# An antibody Fv against a DjlA N-terminal domain protein

The surface covered by this antibody was mostly helical, taking in the target's N-terminus and a group of aromatic side chains set among acidic and basic ones. The target was a co-chaperone DjlA N-terminal domain-containing protein from Gammaproteobacteria. Every structure and binding outcome here was computed, not measured.

Target sequence: MRLEMLDKHLAEKIKVVSEEKRRSAVRVACELAVQICPVDLHVVDESLRQLLSGYKLSIEQVSKLERLAAQLDEEYFNLHDSQNEERELNPQALHLFSQARAVSALAFAGRDDSIESATEAIYEAASAIDDGQVLNAVFSVLSEI

Starting Fv: VH: QVQLVQSGAEVKKPGSSVKVSCKASGYTFTRLFTHWVRQAPGQGLEWMGWINIKSGSTQYNEKFKGRVTITADKSTSTAYMELSSLRSEDTAVYYCARYDYFGFYWGQGTTVTVSS VL: DIQMTQSPSSLSASVGDRVTITCKASQNIGNFYAWYQQKPGKAPKSLISSYNRLASGVPSRFSGSGSGTDFTLTISSLQPEDFATYFCQQLLSADITFGQGTKVEIK

Backbone model:
């Protein structure tokens, strides 16, 4: 589980909390990622609104989000050409990387309610924002009561 | 251009320790994970562990747990791997690698030879 | 732990041949894997990253395919410089694992 690389304690807690707590953690993670790394497209805004309201995403919406994340990643790679070059040094490339992670988080959150999709959504959202806000917000939701 | 530069080759006696360094040049971003991987002569790649340079969090391959310590110095962008209680079977090339979300970018390798 | 099993362990081929190397994961890893090329005495070099992306500077004759448990590295027209050992790697688990390697020899 990739989430263990960011926080092992949180990764273990996600597996054992109630399904409703797990959904709440995913929603807060996705909301923060999209708010801080916005993508001005209807499918992104609509998908976030549906997830926050407790509605499932259609297969078509998830596919659109996956294609958009792939497009943003391709743009990221096009800004850099090197086998060993650090991509994160270019501010525009870093912005594209963060947007791709936020969109990818929505896609994972929209796939299903499995533990696997939840941990991947949180990992992607946390990867969009490298300051610990997502992980702290998720931990707070999981620690309620 | 970012490069991972490792410390030079070492010859060690059984029972001693070795500490290999890995310095990243030209980067300002500390979120990346540094992994350590070794390769014995004629053998495959064996993952040893990783460190999150920002948090200091680590995870080790259980095979090496108790003998390996991975540390980092954020101010110099340098990661370290120390392997203790060396044996002849620890003779290998030791690589650092940086995970950039998509895959590994590798240092040049450090040859460690353990012989009596 | 996620086991990565490569096939074949070695092969010999002529310049211009199509070469296919497979990797099987012991569980579904989605798109979170990579392929590396390693020449004697050198560090591994990234070829294919997650989501079958061709790494920067890698010739277009290299391609990755597959998702889930079965993955393929293809070299569409083998060149003399492609003599190397190739490794797959899973990137889903924090406990990183590699395939055992496939040695490609040019006839």

Numbering runs sequentially along each chain, without an antibody scheme. Binder residues are marked heavy or light, and all others belong to the target. Each design was built from and compared with the best so far, its parent.

## Heavy Arg31Tyr

With heavy Arg31Tyr, the predicted affinity fell. This CDR-H1 arginine had formed a salt bridge with target Asp130 and a hydrogen bond to the backbone of Ser127. Tyrosine gave up both and lay against Leu6, apparently a poor exchange.

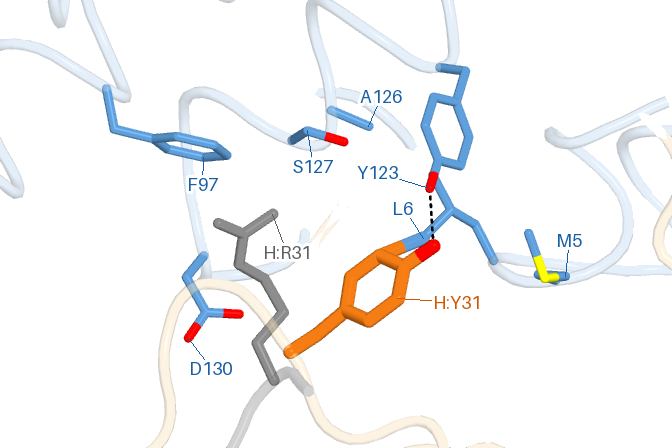
Heavy Arg31Tyr, with the old side chain gray, the new one orange, and target residues including Leu6, Ser127 and Asp130 blue. Dashes in these pictures mark polar contacts in a single prediction; the text goes by what most predictions agree on, which may be fewer bonds.

## Heavy Arg31Asn/heavy Phe102Leu/light Phe32Ile

With heavy Arg31Asn/heavy Phe102Leu/light Phe32Ile, the Fv was predicted to grip far worse. Along with the arginine went two rings: heavy Phe102 had rested on target Asp73, Phe77 and Phe97, and light Phe32 on Arg2 and Phe108. The variant could not be placed reliably, and no single replacement could be blamed.

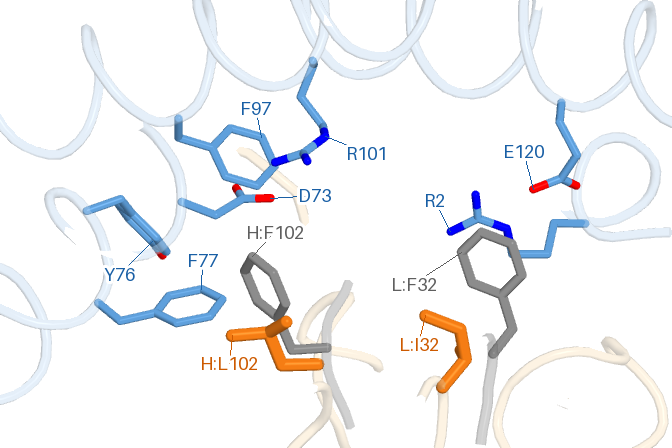
Heavy Phe102Leu and light Phe32Ile, with target Arg2, Asp73, Phe77 and Phe97.

## Light Phe32Glu

Against the parent, light Phe32Glu came out far worse in the prediction. A carboxylate replaced the CDR-L1 ring that had met target Arg2 and Phe108. Lost packing and repulsion from nearby Glu120 were plausible causes, though there was no trustworthy pose to check.

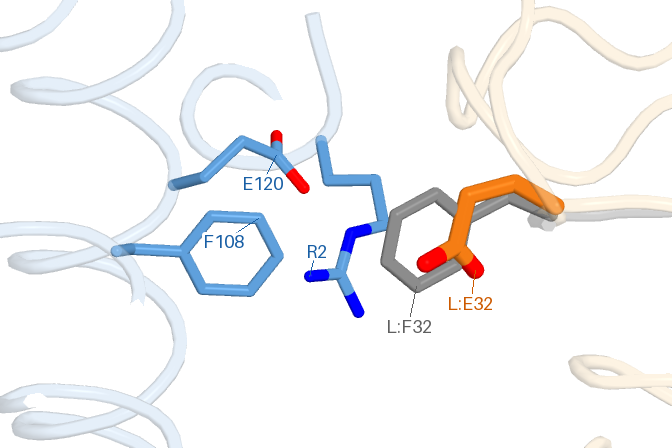
Light Phe32Glu laid onto the parent's pose, with target Arg2, Phe108 and Glu120.

## Heavy Tyr99Arg

Heavy Tyr99Arg brought essentially no change in computed binding. Arginine leaned on target Met5 as the CDR-H3 tyrosine had, and light Ala94 also reached Met5. The ring seemed dispensable, but the parent was kept.

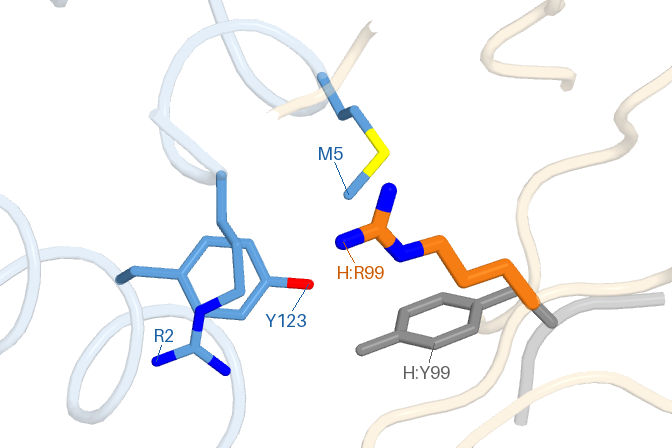
Heavy Tyr99Arg, with target Arg2, Met5 and Tyr123.

## Heavy Arg31Ile/heavy Phe102Tyr/light Leu92Tyr

With heavy Arg31Ile/heavy Phe102Tyr/light Leu92Tyr, the predicted affinity stayed about where it was. Heavy Ile31 lost the salt bridge and only grazed target Ser127. Heavy Tyr102 kept the aromatic packing and added hydrogen bonds to Asp73 and Arg101, while light Tyr92 preserved the backbone bond to Arg2 and reached Met1. Gains may have offset losses, and none of the replacements was carried forward.

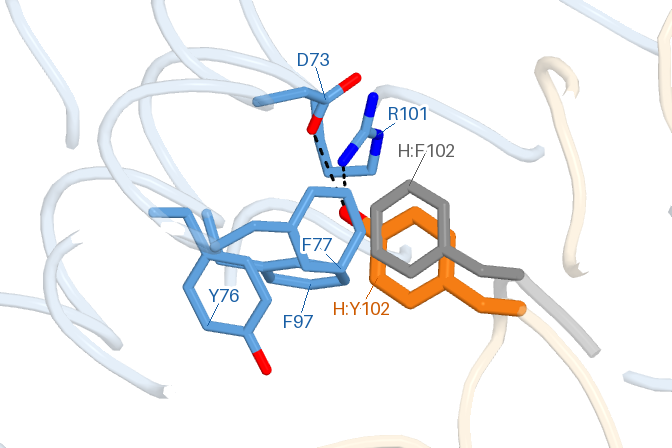
Heavy Phe102Tyr among target Asp73, Tyr76, Phe77, Phe97 and Arg101.

## Heavy Tyr101Glu

With heavy Tyr101Glu, the modelled grip was far worse. This CDR-H3 tyrosine had nestled among target Phe97, Arg101, Tyr123 and Glu124, hydrogen bonding to both charged residues. Glutamate presumably could not supply the ring's packing and risked repelling Glu124. No dependable pose emerged.

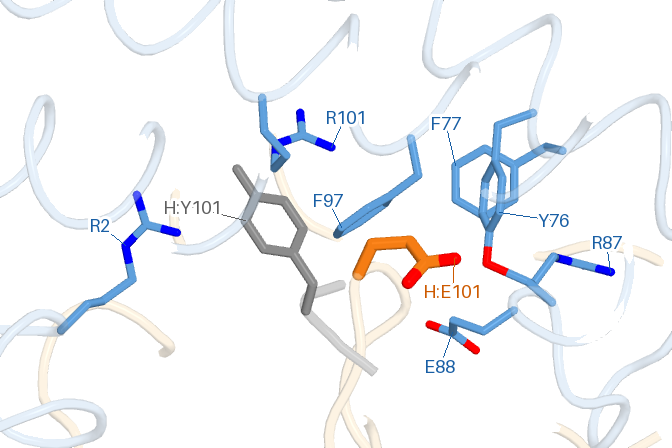
Heavy Tyr101Glu laid onto the parent's pose, with target Phe77, Phe97 and Arg101.

## Heavy Arg31Ala

Compared with the parent, heavy Arg31Ala was predicted to bind far worse. A methyl group could not reproduce the polar links to target Ser127 and Asp130. The complex was too uncertain, however, to show whether that explained so large a drop.

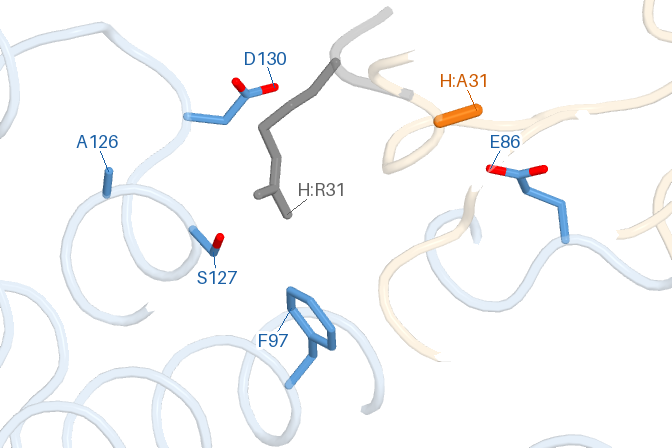
Heavy Arg31Ala laid onto the parent's pose, with target Ser127 and Asp130.

## Heavy Tyr99Asp

Heavy Tyr99Asp gave an increase in computed binding and became the parent. The short aspartate nearly lost touch with target Met5, while heavy Phe29 gained packing against Leu89 and Phe97. An acid may have suited the neighbourhood of target Arg2, although no salt bridge appeared in this model.

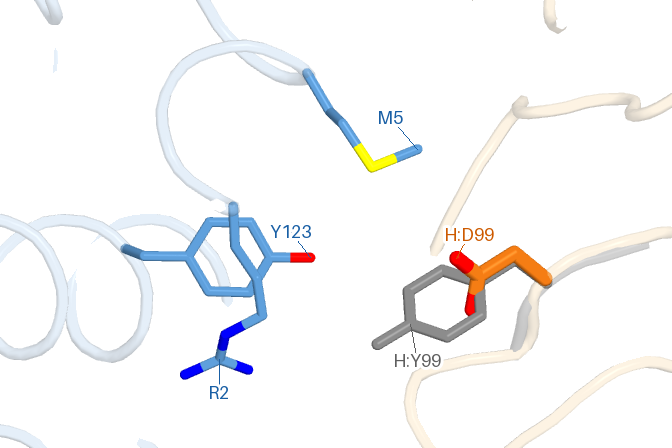
Heavy Tyr99Asp, with target Arg2, Met5 and Tyr123.

## Heavy Gly26Asn

With heavy Gly26Asn, the predicted affinity held roughly steady. Glycine had brushed target Glu86, and asparagine merely skimmed Glu86 and Arg87, as might be expected at the rim. Heavy Phe29 lost its contact with Phe97 at no evident cost. The parent stayed.

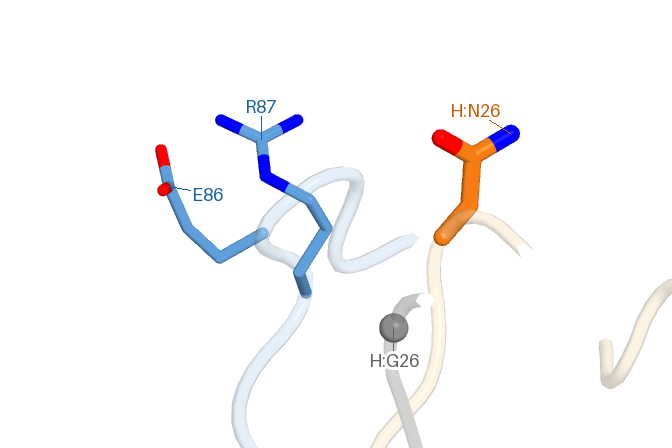
Heavy Gly26Asn, with target Glu86 and Arg87.

## Heavy Asn52Ile

With heavy Asn52Ile, the Fv was predicted to hold the target far less well. The CDR-H2 amide had hydrogen bonded to the backbone of target Met5, which an isoleucine side chain cannot do. The backbone of heavy Thr58 also lost its bond to Lys8, suggesting that the branched side chain disturbed the seating of the loop.

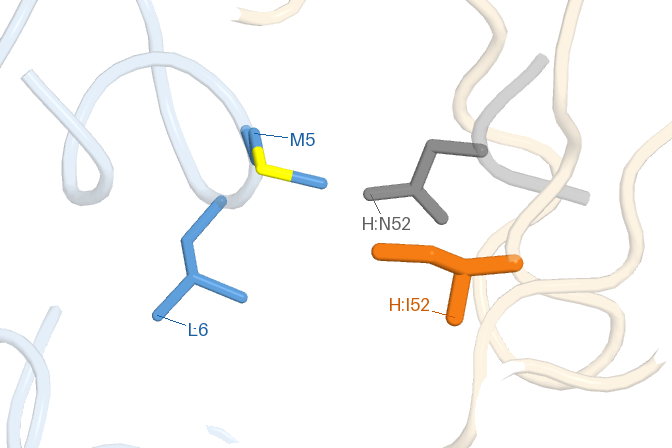
Heavy Asn52Ile, with target Met5 and Leu6.

## Heavy Asp99Lys

Set against the parent, heavy Asp99Lys fared far worse in the prediction. Yet lysine lay against target Met5, heavy Gln59 gained a hydrogen bond to Lys8, and light Arg53 gained a salt bridge with Glu74, so the contacts did not explain the drop. Reversing the charge near Arg2 may have mattered, although arginine here had been no worse than tyrosine.

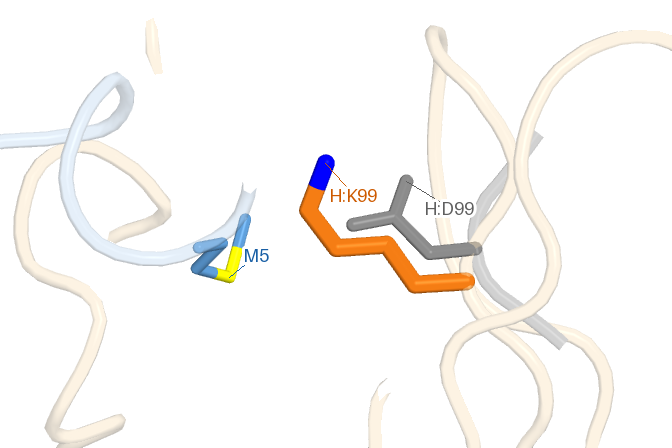
Heavy Asp99Lys, with target Met5.

## Heavy Arg31Ser

Heavy Arg31Ser made little difference to computed binding and was not kept. Serine lost the salt bridge to target Asp130 and found no lasting partner, while heavy Phe29 moved from Leu89 to Asp130. Heavy Gln59 gained a bond to Lys8, and heavy Asn52 lost its bond to Met5. The contrast with alanine may have reflected the different parent.

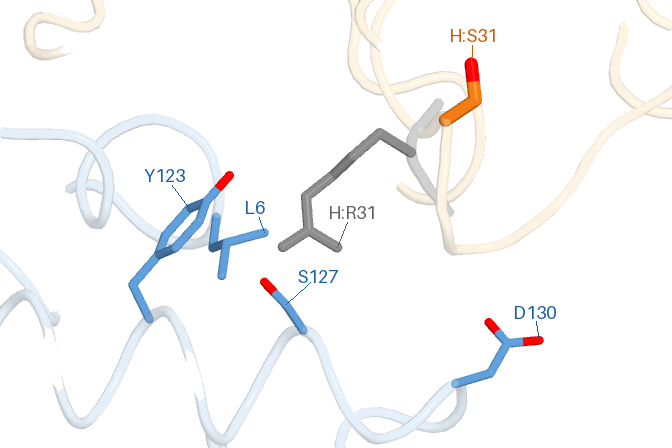
Heavy Arg31Ser, with target Leu6, Tyr123, Ser127 and Asp130.

## Heavy Phe29Tyr/heavy Phe33Asp/light Arg53Asn

With heavy Phe29Tyr/heavy Phe33Asp/light Arg53Asn, the predicted affinity dropped. Heavy Tyr29 left the hydrophobic patch of target Leu89, Leu94 and Phe97, and heavy Asp33 kept Met5 but lost Leu6. Light Asn53 stayed on Phe77 without the arginine's salt bridge to Asp81. Any of these losses could have contributed.

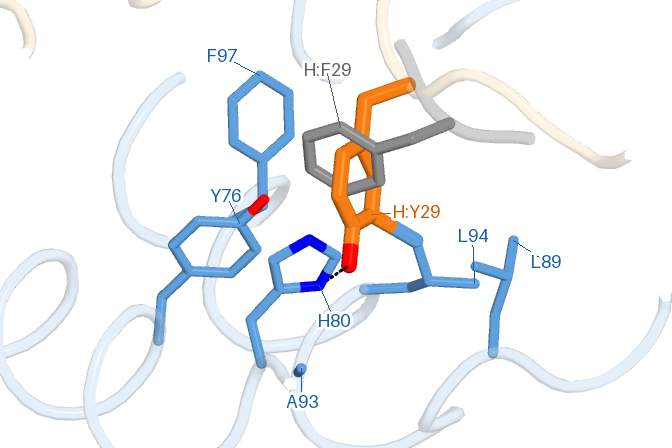
Heavy Phe29Tyr, with target Leu89, Leu94 and Phe97.

## Light Ser93Lys

With light Ser93Lys, the modelled grip weakened. The CDR-L3 serine had only glanced off target Met1, and lysine made no persistent contact. The contacts offered little explanation, though added positive charge near the target's N-terminus and Arg2 may have been unfavorable.

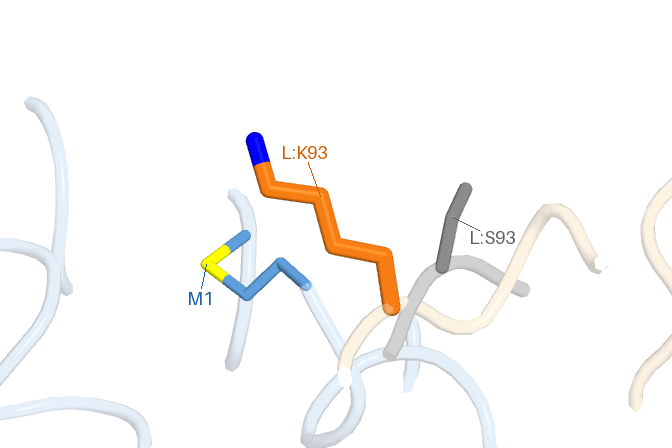
Light Ser93Lys, with target Met1.

## Heavy Ile53Pro/heavy Tyr101His/light Leu92Tyr

Relative to the parent, heavy Ile53Pro/heavy Tyr101His/light Leu92Tyr was predicted to bind better, and all three were carried forward. Heavy His101 kept a ring against target Phe97 and Tyr123, and hydrogen bonded to Tyr123 instead of Arg101 and Glu124. Light Tyr92 retained the backbone bond to Arg2, while heavy position 53 held no stable contact before or after. Heavy Phe29 lost its packing with Leu89 and Phe97, and heavy Asn52 its bond to Met5. The contacts did not account for the gain, and no single replacement could be credited.

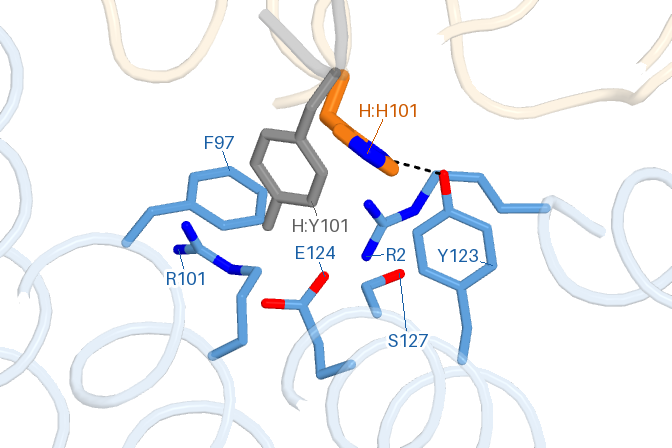
Heavy Tyr101His among target Phe97, Arg101, Tyr123 and Glu124.

## Light Phe32Arg

Light Phe32Arg increased computed binding and became the parent. Where phenylalanine had met target Arg2 and Phe108, arginine lay along Arg2 and Tyr123 and formed salt bridges with Glu120 and Glu124. Those acids probably outweighed the like charge of Arg2, which itself now paired with heavy Asp99. Heavy His101 also gained packing and a hydrogen bond with target Arg101.

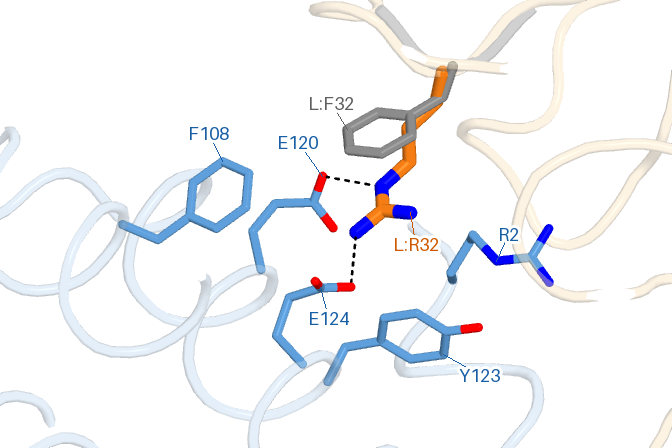
Light Phe32Arg, with target Arg2, Phe108, Glu120, Tyr123 and Glu124.

## Light Arg32Asn

With light Arg32Asn, the predicted affinity fell. Asparagine hydrogen bonded to target Arg2 and Glu120 but could not replace the salt bridges, and Arg2 lost its links to heavy Asp99 and the backbone of light Leu91. Polarity alone seemed insufficient without arginine's charge and reach.

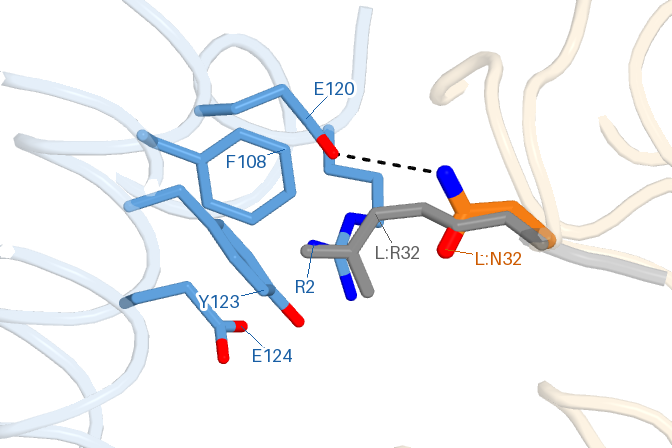
Light Arg32Asn, with target Arg2, Glu120 and Glu124.

## The final design and what the target favored

The best design carried heavy Ile53Pro/heavy Tyr99Asp/heavy Tyr101His/light Phe32Arg/light Leu92Tyr. It was predicted to bind far better than the starting Fv, with a confidently modelled interface.

Final Fv: VH: QVQLVQSGAEVKKPGSSVKVSCKASGYTFTRLFTHWVRQAPGQGLEWMGWINPKSGSTQYNEKFKGRVTITADKSTSTAYMELSSLRSEDTAVYYCARDDHFGFYWGQGTTVTVSS VL: DIQMTQSPSSLSASVGDRVTITCKASQNIGNRYAWYQQKPGKAPKSLISSYNRLASGVPSRFSGSGSGTDFTLTISSLQPEDFATYFCQQLYSADITFGQGTKVEIK

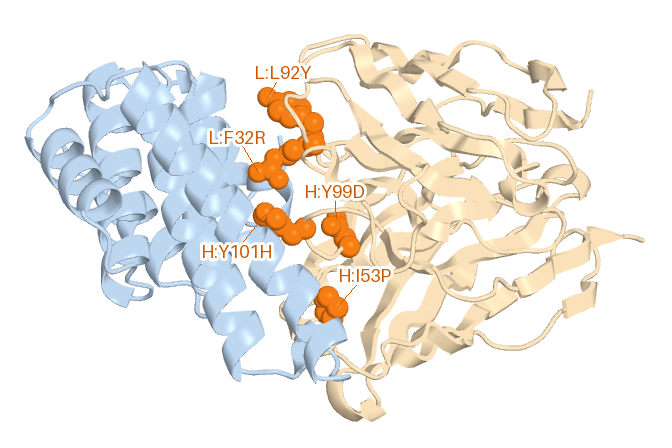
The final complex, with the target pale blue, the binder pale orange, and side chains that differ from the start as orange spheres.

The predictions favored matched charges around target Arg2: an aspartate at heavy 99 to pair with it, and an arginine at light 32 to reach Glu120 and Glu124. They also favored rings at heavy 101 and 102 against target Phe77, Phe97, Arg101 and Tyr123, with heavy 101 able to hydrogen bond, although heavy 102 was never changed alone. Heavy Phe33 and heavy Trp50 covered Met5, and the backbone of light 91 and 92 held Arg2.

Asparagine was preferred to isoleucine at heavy 52, even though its hydrogen bond came and went. At heavy 31, arginine was never bettered, but its partners shifted and tolerance for replacing it varied. The predictions argued against glutamate at light 32 or heavy 101, against lysine at heavy 99 or light 93, and, less cleanly, against stripping aromatic rings from heavy 33 and 102.